A lysine marks this site, sitting on a strand that leads into an aspartate-bearing loop, with a helix rich in serine and alanine nearby. The target is an alpha-D-phosphohexomutase C-terminal domain-containing protein from Actinomycetota, possibly just one domain of it, and the binder is an antibody Fv. All structures and binding effects here come from a prediction model, not from laboratory tests.

Target: MTGELSVKMDPSDGVLAVDRLRSSPPETIAGRVVAKVEDFKDANLLRLWLDEVGGAGVRLQVRPSGTEPKVKLYGEAVDMETDTLQSLLSALAAIL

Starting design: VH: QVQLQQPGAELVKPGASVKLSCKASGYDFTKKNIHWVKQRPGHGLEWIGEIDPKDGKTNYNEKIQKKATLTADKSSSTAFMQLSSLTSEDSAVYYCARLNTANGSNVWGAGTTVTVSS VL: DILLTQSPAILSVSPGERVSFSCRASQSVEYLFHWYQQRTNGSPRLLIKYGAYSLSGIPSRFSGSGSGTDFTLSINSVESEDIANYYCQQDYDDELTFGSGTKLEIK

Numbering is sequential along each chain. H: and L: mark the binder's heavy and light chains, and unprefixed residues are the target's. Each design modifies the running best, initially the starting design, and is compared with it.

The first design changes L:leucine 32 to arginine and L:tyrosine 53 to tryptophan, and is much less likely to bind, by the model. The old residues rest against Leu5 and against Ala91 and Ala94, respectively. The new complex cannot be placed reliably, so charge and bulk are only suspects.

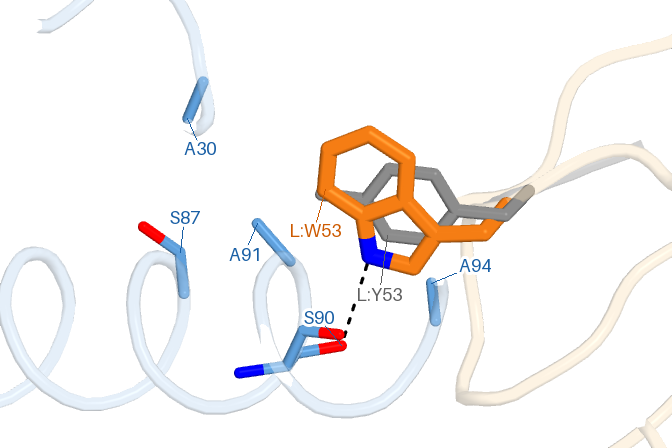
L:tyrosine 53 to tryptophan near Ser90, Ala91 and Ala94, with the old side chain gray, the new one orange and target residues blue. The close-ups each come from a single predicted structure, whose polar contacts are dashed; a bond that most other predictions lack is treated as absent in the text.

Changing H:aspartate 52 to asparagine and L:tyrosine 31 to proline is expected to reduce affinity sharply. H:Asp52 has no stable contact, while L:Tyr31 lies along Gln86, Ser87 and Ser90. Proline may distort CDR-L1, though no dependable arrangement emerges.

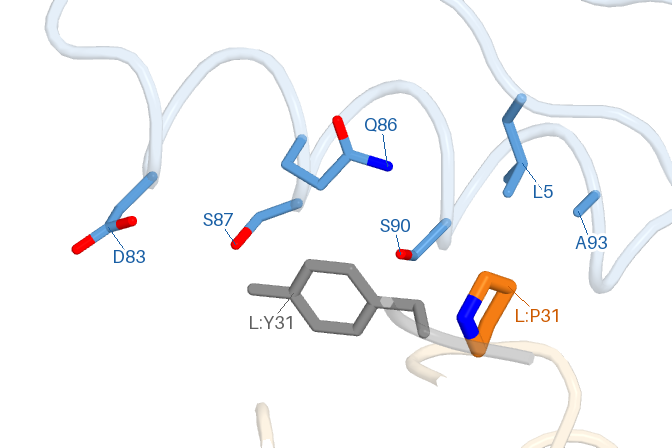
L:tyrosine 31 to proline beside Gln86, Ser87 and Ser90.

With L:tyrosine 31 to methionine and L:leucine 96 to isoleucine, binding is far less likely, by the model. Methionine keeps only Ser90 of the ring's partners, while isoleucine still meets Lys8. H:Asn100 gains a hydrogen bond to Asp10, and H:Lys31 stops resting on Ser12. Thinner coverage of the helix may contribute.

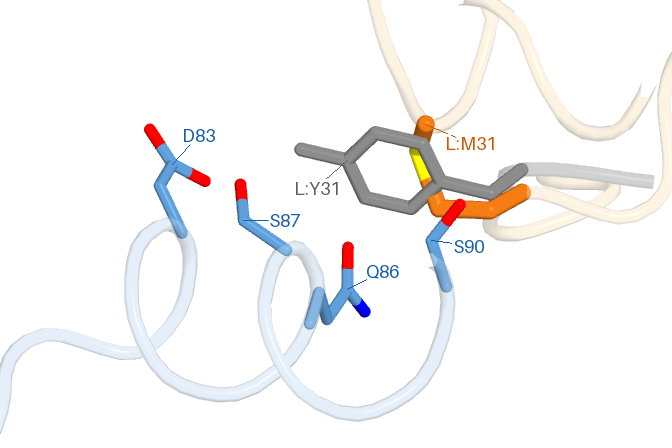
L:tyrosine 31 to methionine near Gln86, Ser87 and Ser90.

Substituting L:glutamate 30 to leucine and L:tyrosine 53 to methionine is expected to reduce affinity greatly. The originals touch Leu5 and the helix alanines, plausible partners for nonpolar side chains, but the binder's position becomes too uncertain to explain the loss.

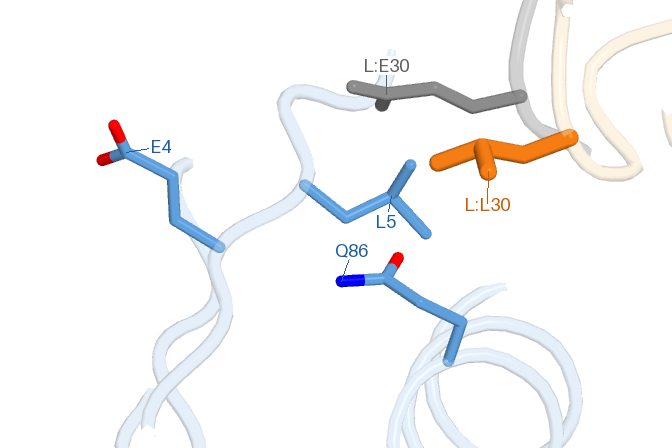
L:glutamate 30 to leucine beside Glu4, Leu5 and Gln86.

The next design combines H:leucine 99 to phenylalanine, L:tyrosine 50 to leucine, L:tyrosine 53 to phenylalanine and L:leucine 96 to lysine. By the model, it is much less likely to bind, and its placement is unreliable. H:Leu99 only grazes Asp10, while the tyrosines cover Ala91, Ala93 and Ala94. A lysine replacing L:Leu96 could repel neighbouring Lys8.

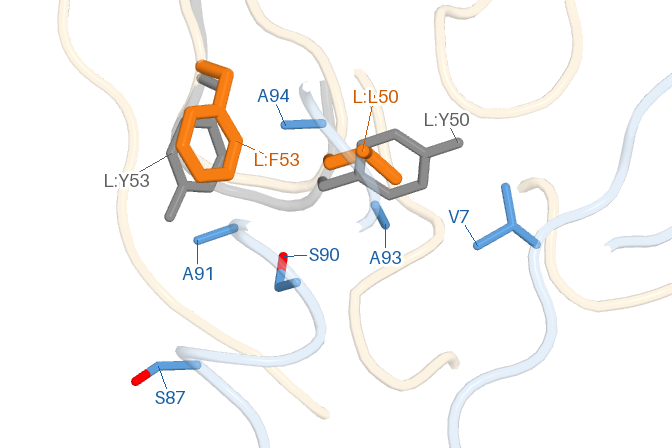
L:tyrosine 53 to phenylalanine and L:tyrosine 50 to leucine near Ala91, Ala93 and Ala94.

H:lysine 32 to histidine with H:asparagine 100 to lysine leaves expected affinity about unchanged. Histidine trades the Asp13 salt bridge for a hydrogen bond. H:Lys100 gives up asparagine's bond to Asp13, lying along Lys8 and Met9 and pairing backbones with Asp10. CDR-H3 gains contacts with Asp13 and Leu96, while Lys8 loses H:Glu50 and L:Leu96. These exchanges seem to cancel.

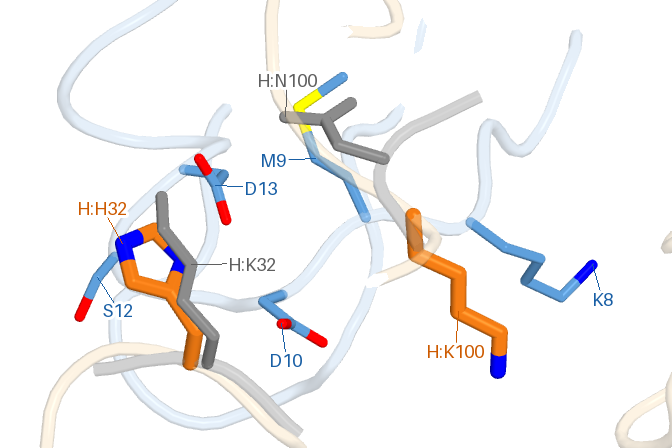
H:asparagine 100 to lysine and H:lysine 32 to histidine near Lys8, Met9, Asp10 and Asp13.

Together, H:alanine 102 to aspartate, L:tyrosine 31 to isoleucine, L:tyrosine 53 to arginine and L:aspartate 91 to glutamate are expected to reduce affinity steeply. No trustworthy complex results. H:Ala102 sits at the edge of Val7, Met9, Ala93, Ala94 and Leu96, nonpolar surroundings that may suit a carboxylate poorly.

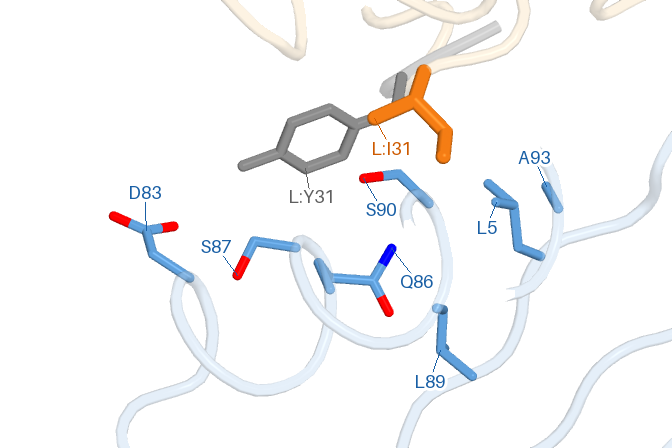
L:tyrosine 31 to isoleucine near Leu5, Gln86 and Ser90, with the variant overlaid on the earlier design's pose.

A design carrying L:lysine 49 to arginine and L:tyrosine 50 to arginine is far less likely to bind, by the model. The lysine hydrogen-bonds to the Ala94 backbone, and the ring covers Ala93 and Ala94. Adjacent arginines may be too polar here, but the modelled orientation is too doubtful to tell.

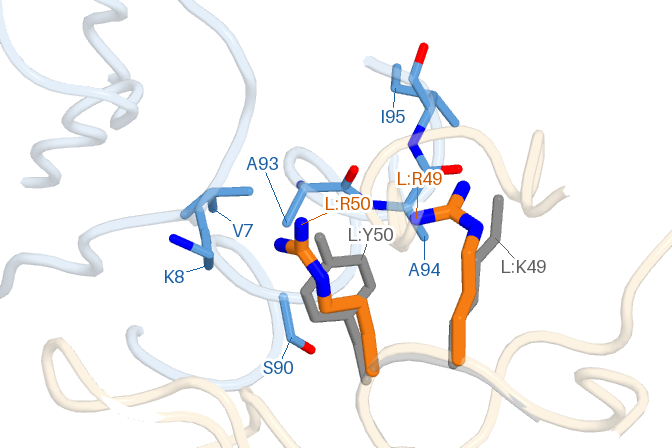
L:tyrosine 50 to arginine and L:lysine 49 to arginine near Ala93 and Ala94, overlaid on the earlier design's pose.

L:tyrosine 31 to phenylalanine plus L:tyrosine 53 to phenylalanine is expected to reduce affinity substantially. Only the hydroxyls disappear, yet the model no longer settles on a complex. Neither tyrosine shows a hydrogen bond to the target, so the contacts leave this unexplained.

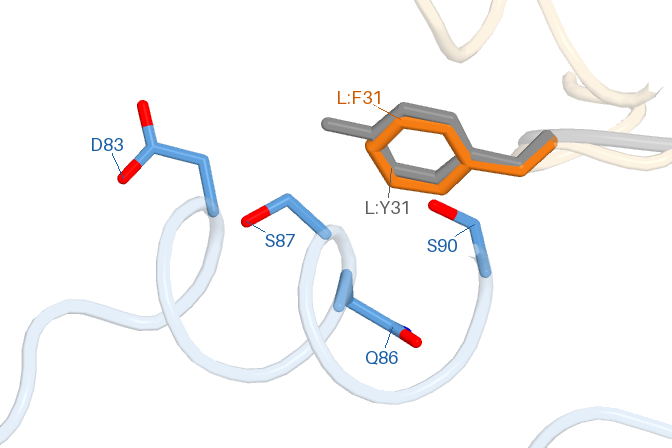
L:tyrosine 31 to phenylalanine beside Gln86, Ser87 and Ser90.

Pairing H:asparagine 100 to tyrosine with L:tyrosine 31 to valine is expected to enhance affinity, and both carry forward. H:Tyr100 exchanges the Asp13 hydrogen bond for contact across Lys8, Met9, Asp10 and Pro69. Valine keeps Gln86 and Ser90, drops Ser87 and reaches Leu5, linking helix and strand. H:Ala102 now meets Met9 and H:Ser105 bonds to Asp13, though the H:Glu50 salt bridge to Lys8 goes. Closer nonpolar fit may explain the gain, which belongs to the pair.

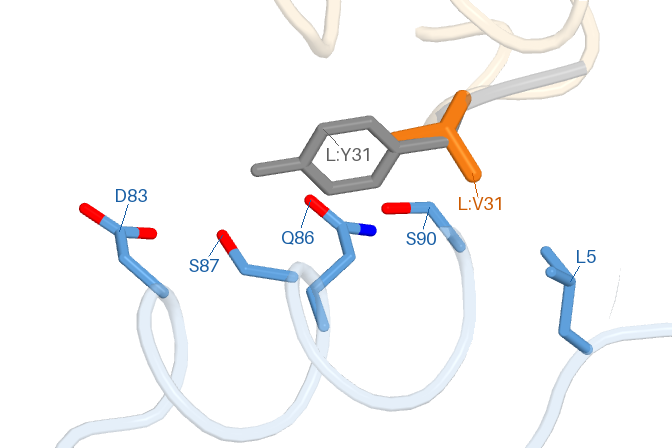
L:tyrosine 31 to valine near Leu5, Gln86 and Ser90.

Changing H:asparagine 33 to threonine and L:tyrosine 53 to histidine makes binding more likely, by the model, and yields the new running best. Threonine retains its backbone hydrogen bond to Asp10 and adds one from its side chain. Histidine keeps the tyrosine's contacts with Ser90, Ala91 and Ala94 while hydrogen-bonding to Ser90. Both seem to add polar pairing without losing fit.

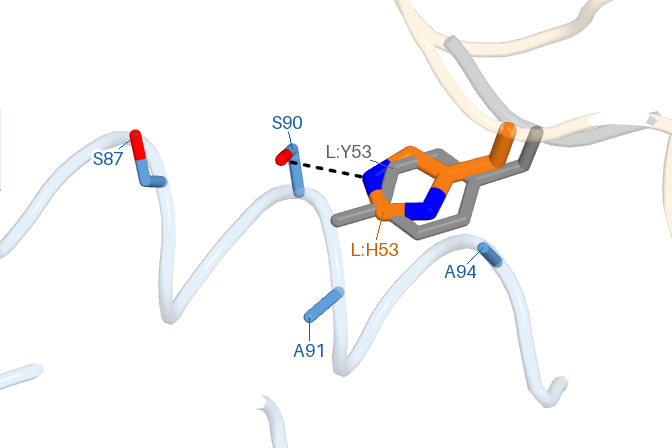
L:tyrosine 53 to histidine against Ser90, Ala91 and Ala94.

With H:tyrosine 100 to phenylalanine and L:lysine 49 to tyrosine, the design is expected to have greatly reduced affinity. L:Tyr49 preserves both the contact and the backbone bond at Ala94, but H:Phe100 has no lasting hold on the stretch from Lys8 to Asp10 or on Pro69. That disengagement is a possible cause, though either substitution could drive it.

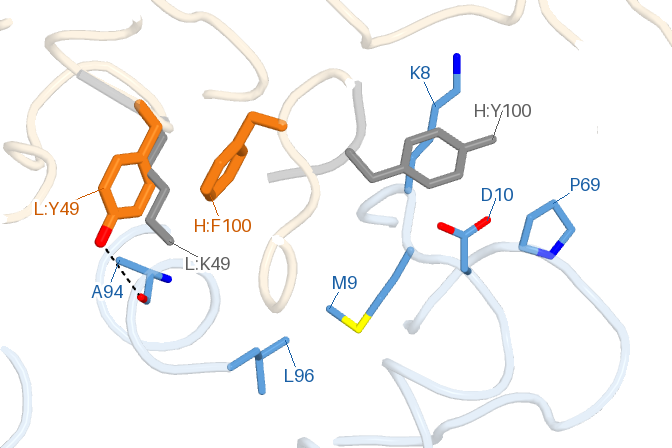
H:tyrosine 100 to phenylalanine and L:lysine 49 to tyrosine, with Lys8, Met9, Asp10, Pro69 and Ala94.

H:threonine 101 to alanine, H:glycine 104 to asparagine, L:glutamate 30 to glutamine and L:glycine 51 to valine together are expected to enhance affinity, and all are kept. Only L:Gln30 steadily touches the target, staying on Leu5 and bonding to the Glu4 backbone. Its amide can donate a hydrogen bond, which a carboxylate cannot. The others may reshape their loops, since H:Asn103 leaves the Ile95 backbone for Asp13 and the L:Tyr50 backbone now bonds to Ser90.

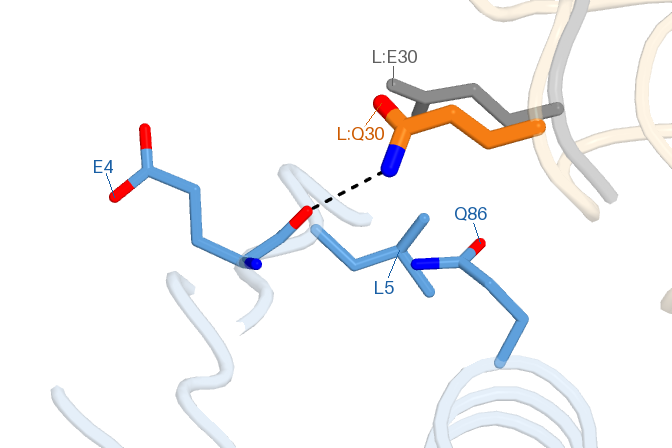
L:glutamate 30 to glutamine beside Glu4, Leu5 and Gln86.

After H:lysine 32 to tyrosine and L:histidine 53 to lysine, the design is much less likely to bind, by the model. Tyrosine touches Asp10 and replaces the Asp13 salt bridge with a hydrogen bond. L:Lys53 retains only Ala94, while L:Lys49 releases Ala94 and L:Tyr50 stops resting on Ser90. Since histidine at H:32 was tolerated in an earlier pair, the loosened helix seems the likelier cause.

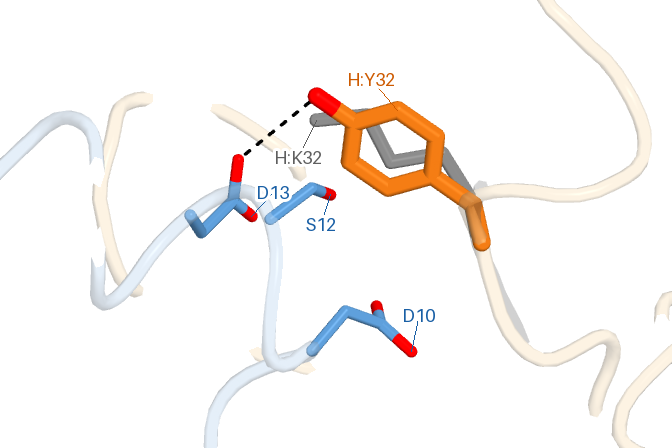
H:lysine 32 to tyrosine near Asp10, Ser12 and Asp13.

Expected affinity holds roughly steady with H:tyrosine 100 to valine and L:histidine 53 to tyrosine, so the running best stays. Valine merely brushes Lys8, Met9 and Asp10, and L:Tyr53 covers the helix without the Ser90 hydrogen bond. H:Asn103 and H:Ser105 release Asp13, while H:Asn103 gains Met9. Evidently neither that bond nor a ring at H:100 is indispensable.

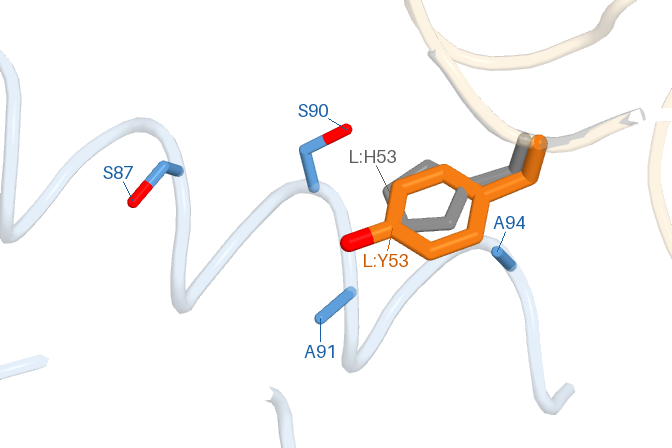
L:histidine 53 to tyrosine against Ser90, Ala91 and Ala94.

Combining H:tyrosine 100 to phenylalanine with L:leucine 32 to tyrosine is expected to reduce affinity markedly. This time phenylalanine keeps Lys8, Met9 and Asp10. L:Tyr32 stays on Leu5 but leaves Val7 for Ser6, bonding to its backbone. CDR-H3 again releases Asp13, as it did harmlessly in the previous design, so the lost Val7 contact or the missing H:100 hydroxyl may matter more.

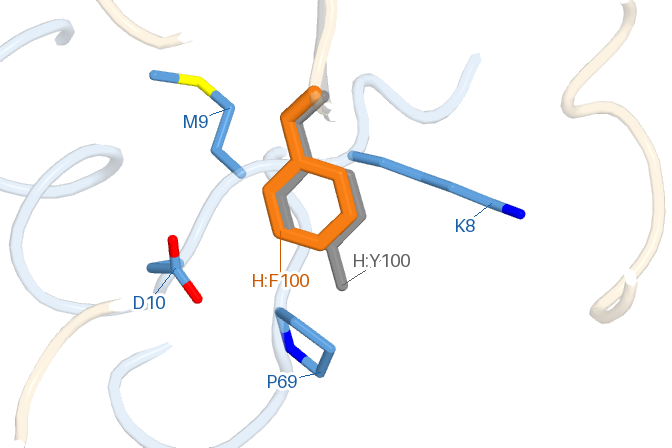
H:tyrosine 100 to phenylalanine near Lys8, Met9, Asp10 and Pro69.

Another design takes H:tyrosine 100 to glycine, L:glutamine 30 to leucine, L:valine 31 to serine and L:histidine 53 to tyrosine. Binding becomes far less likely, by the model. Glycine makes no stable contact, leucine loses the Glu4 bond, and serine swaps its contacts with Leu5 and Gln86 for a Ser90 hydrogen bond. Tyrosine still covers the helix, but H:Ala102 leaves Met9. The combined loss of packing probably hurts.

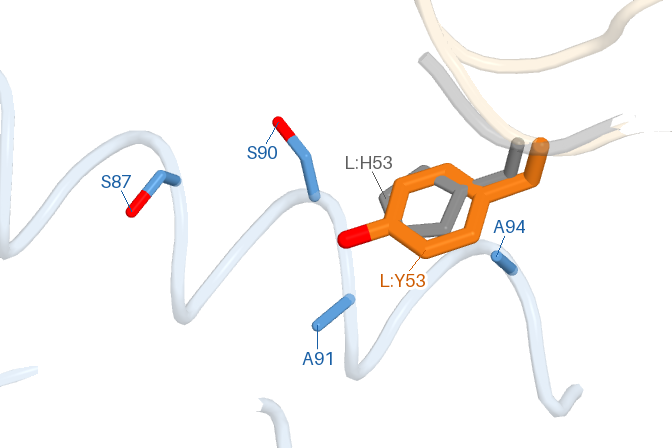
L:histidine 53 to tyrosine near Ser87, Ser90, Ala91 and Ala94.

H:lysine 32 to arginine, L:leucine 32 to aspartate, L:tyrosine 50 to glycine and L:aspartate 93 to serine are jointly expected to reduce affinity severely. Arginine preserves the Asp13 salt bridge and serine the backbone bond to Lys8. L:Asp32 bonds to the Lys8 backbone but abandons Leu5, and glycine forfeits the ring's hold on Val7, Ser90, Ala93 and Ala94. Stripping this largely nonpolar patch is the probable cost.

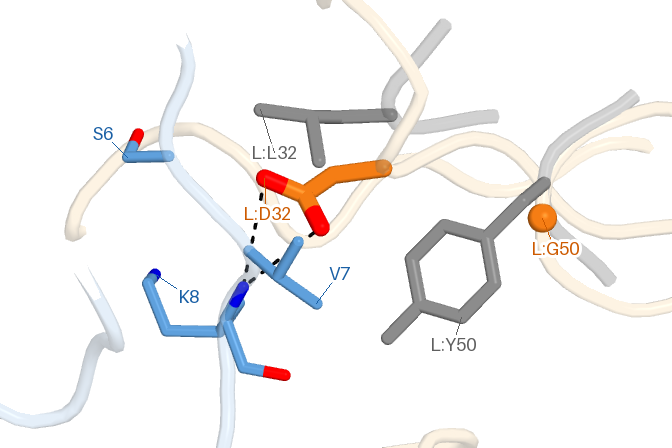
L:leucine 32 to aspartate and L:tyrosine 50 to glycine near Ser6, Val7 and Lys8, with the old binder overlaid on the new pose.

The overall best is the design that introduced L:Gln30. It carries H:Thr33, H:Tyr100, H:Ala101, H:Asn104, L:Gln30, L:Val31, L:Val51 and L:His53. By the model, it is far more likely to bind than the starting design, and its interface is predicted with confidence.

Final design: VH: QVQLQQPGAELVKPGASVKLSCKASGYDFTKKTIHWVKQRPGHGLEWIGEIDPKDGKTNYNEKIQKKATLTADKSSSTAFMQLSSLTSEDSAVYYCARLYAANNSNVWGAGTTVTVSS VL: DILLTQSPAILSVSPGERVSFSCRASQSVQVLFHWYQQRTNGSPRLLIKYVAHSLSGIPSRFSGSGSGTDFTLSINSVESEDIANYYCQQDYDDELTFGSGTKLEIK

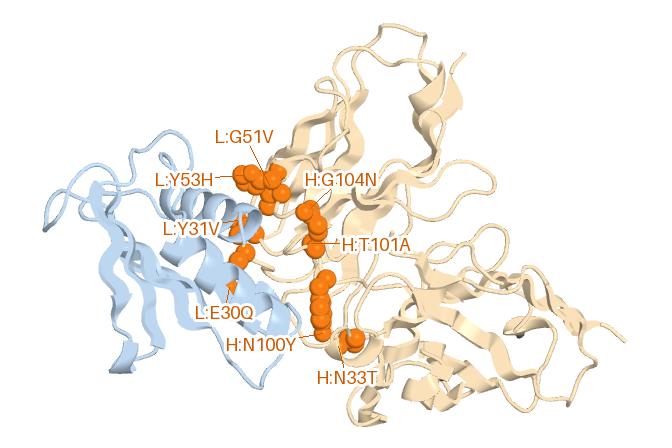
The whole final complex, with the target pale blue, the binder pale orange and side chains that differ from the start as orange spheres.

The predictions favor nonpolar cover across the strand and helix: compact L:Val31 and L:Leu32 over Leu5, the L:Tyr50 ring over Val7, Ala93 and Ala94, and histidine or tyrosine at L:53 against Ser90, Ala91 and Ala94. L:Gln30 and L:Lys49 offer hydrogen-bond donors to the backbone at Glu4 and Ala94. Lys8 is held by the backbone of L:91 to L:93 and flanked by L:Leu96 and H:Tyr100, although designs with lysine or valine at H:100 hold level. Met9 takes small H:Ala102, while the acidic Asp10 and Asp13 suit donors and positive charge from H:Thr33, H:Lys32, H:Asn103 and H:Ser105.

They disfavor charged replacements at L:32, L:50 and L:53, removal of the L:50 ring, and phenylalanine or glycine at H:100. Because every substitution arrives with others, these preferences are inferences from combinations.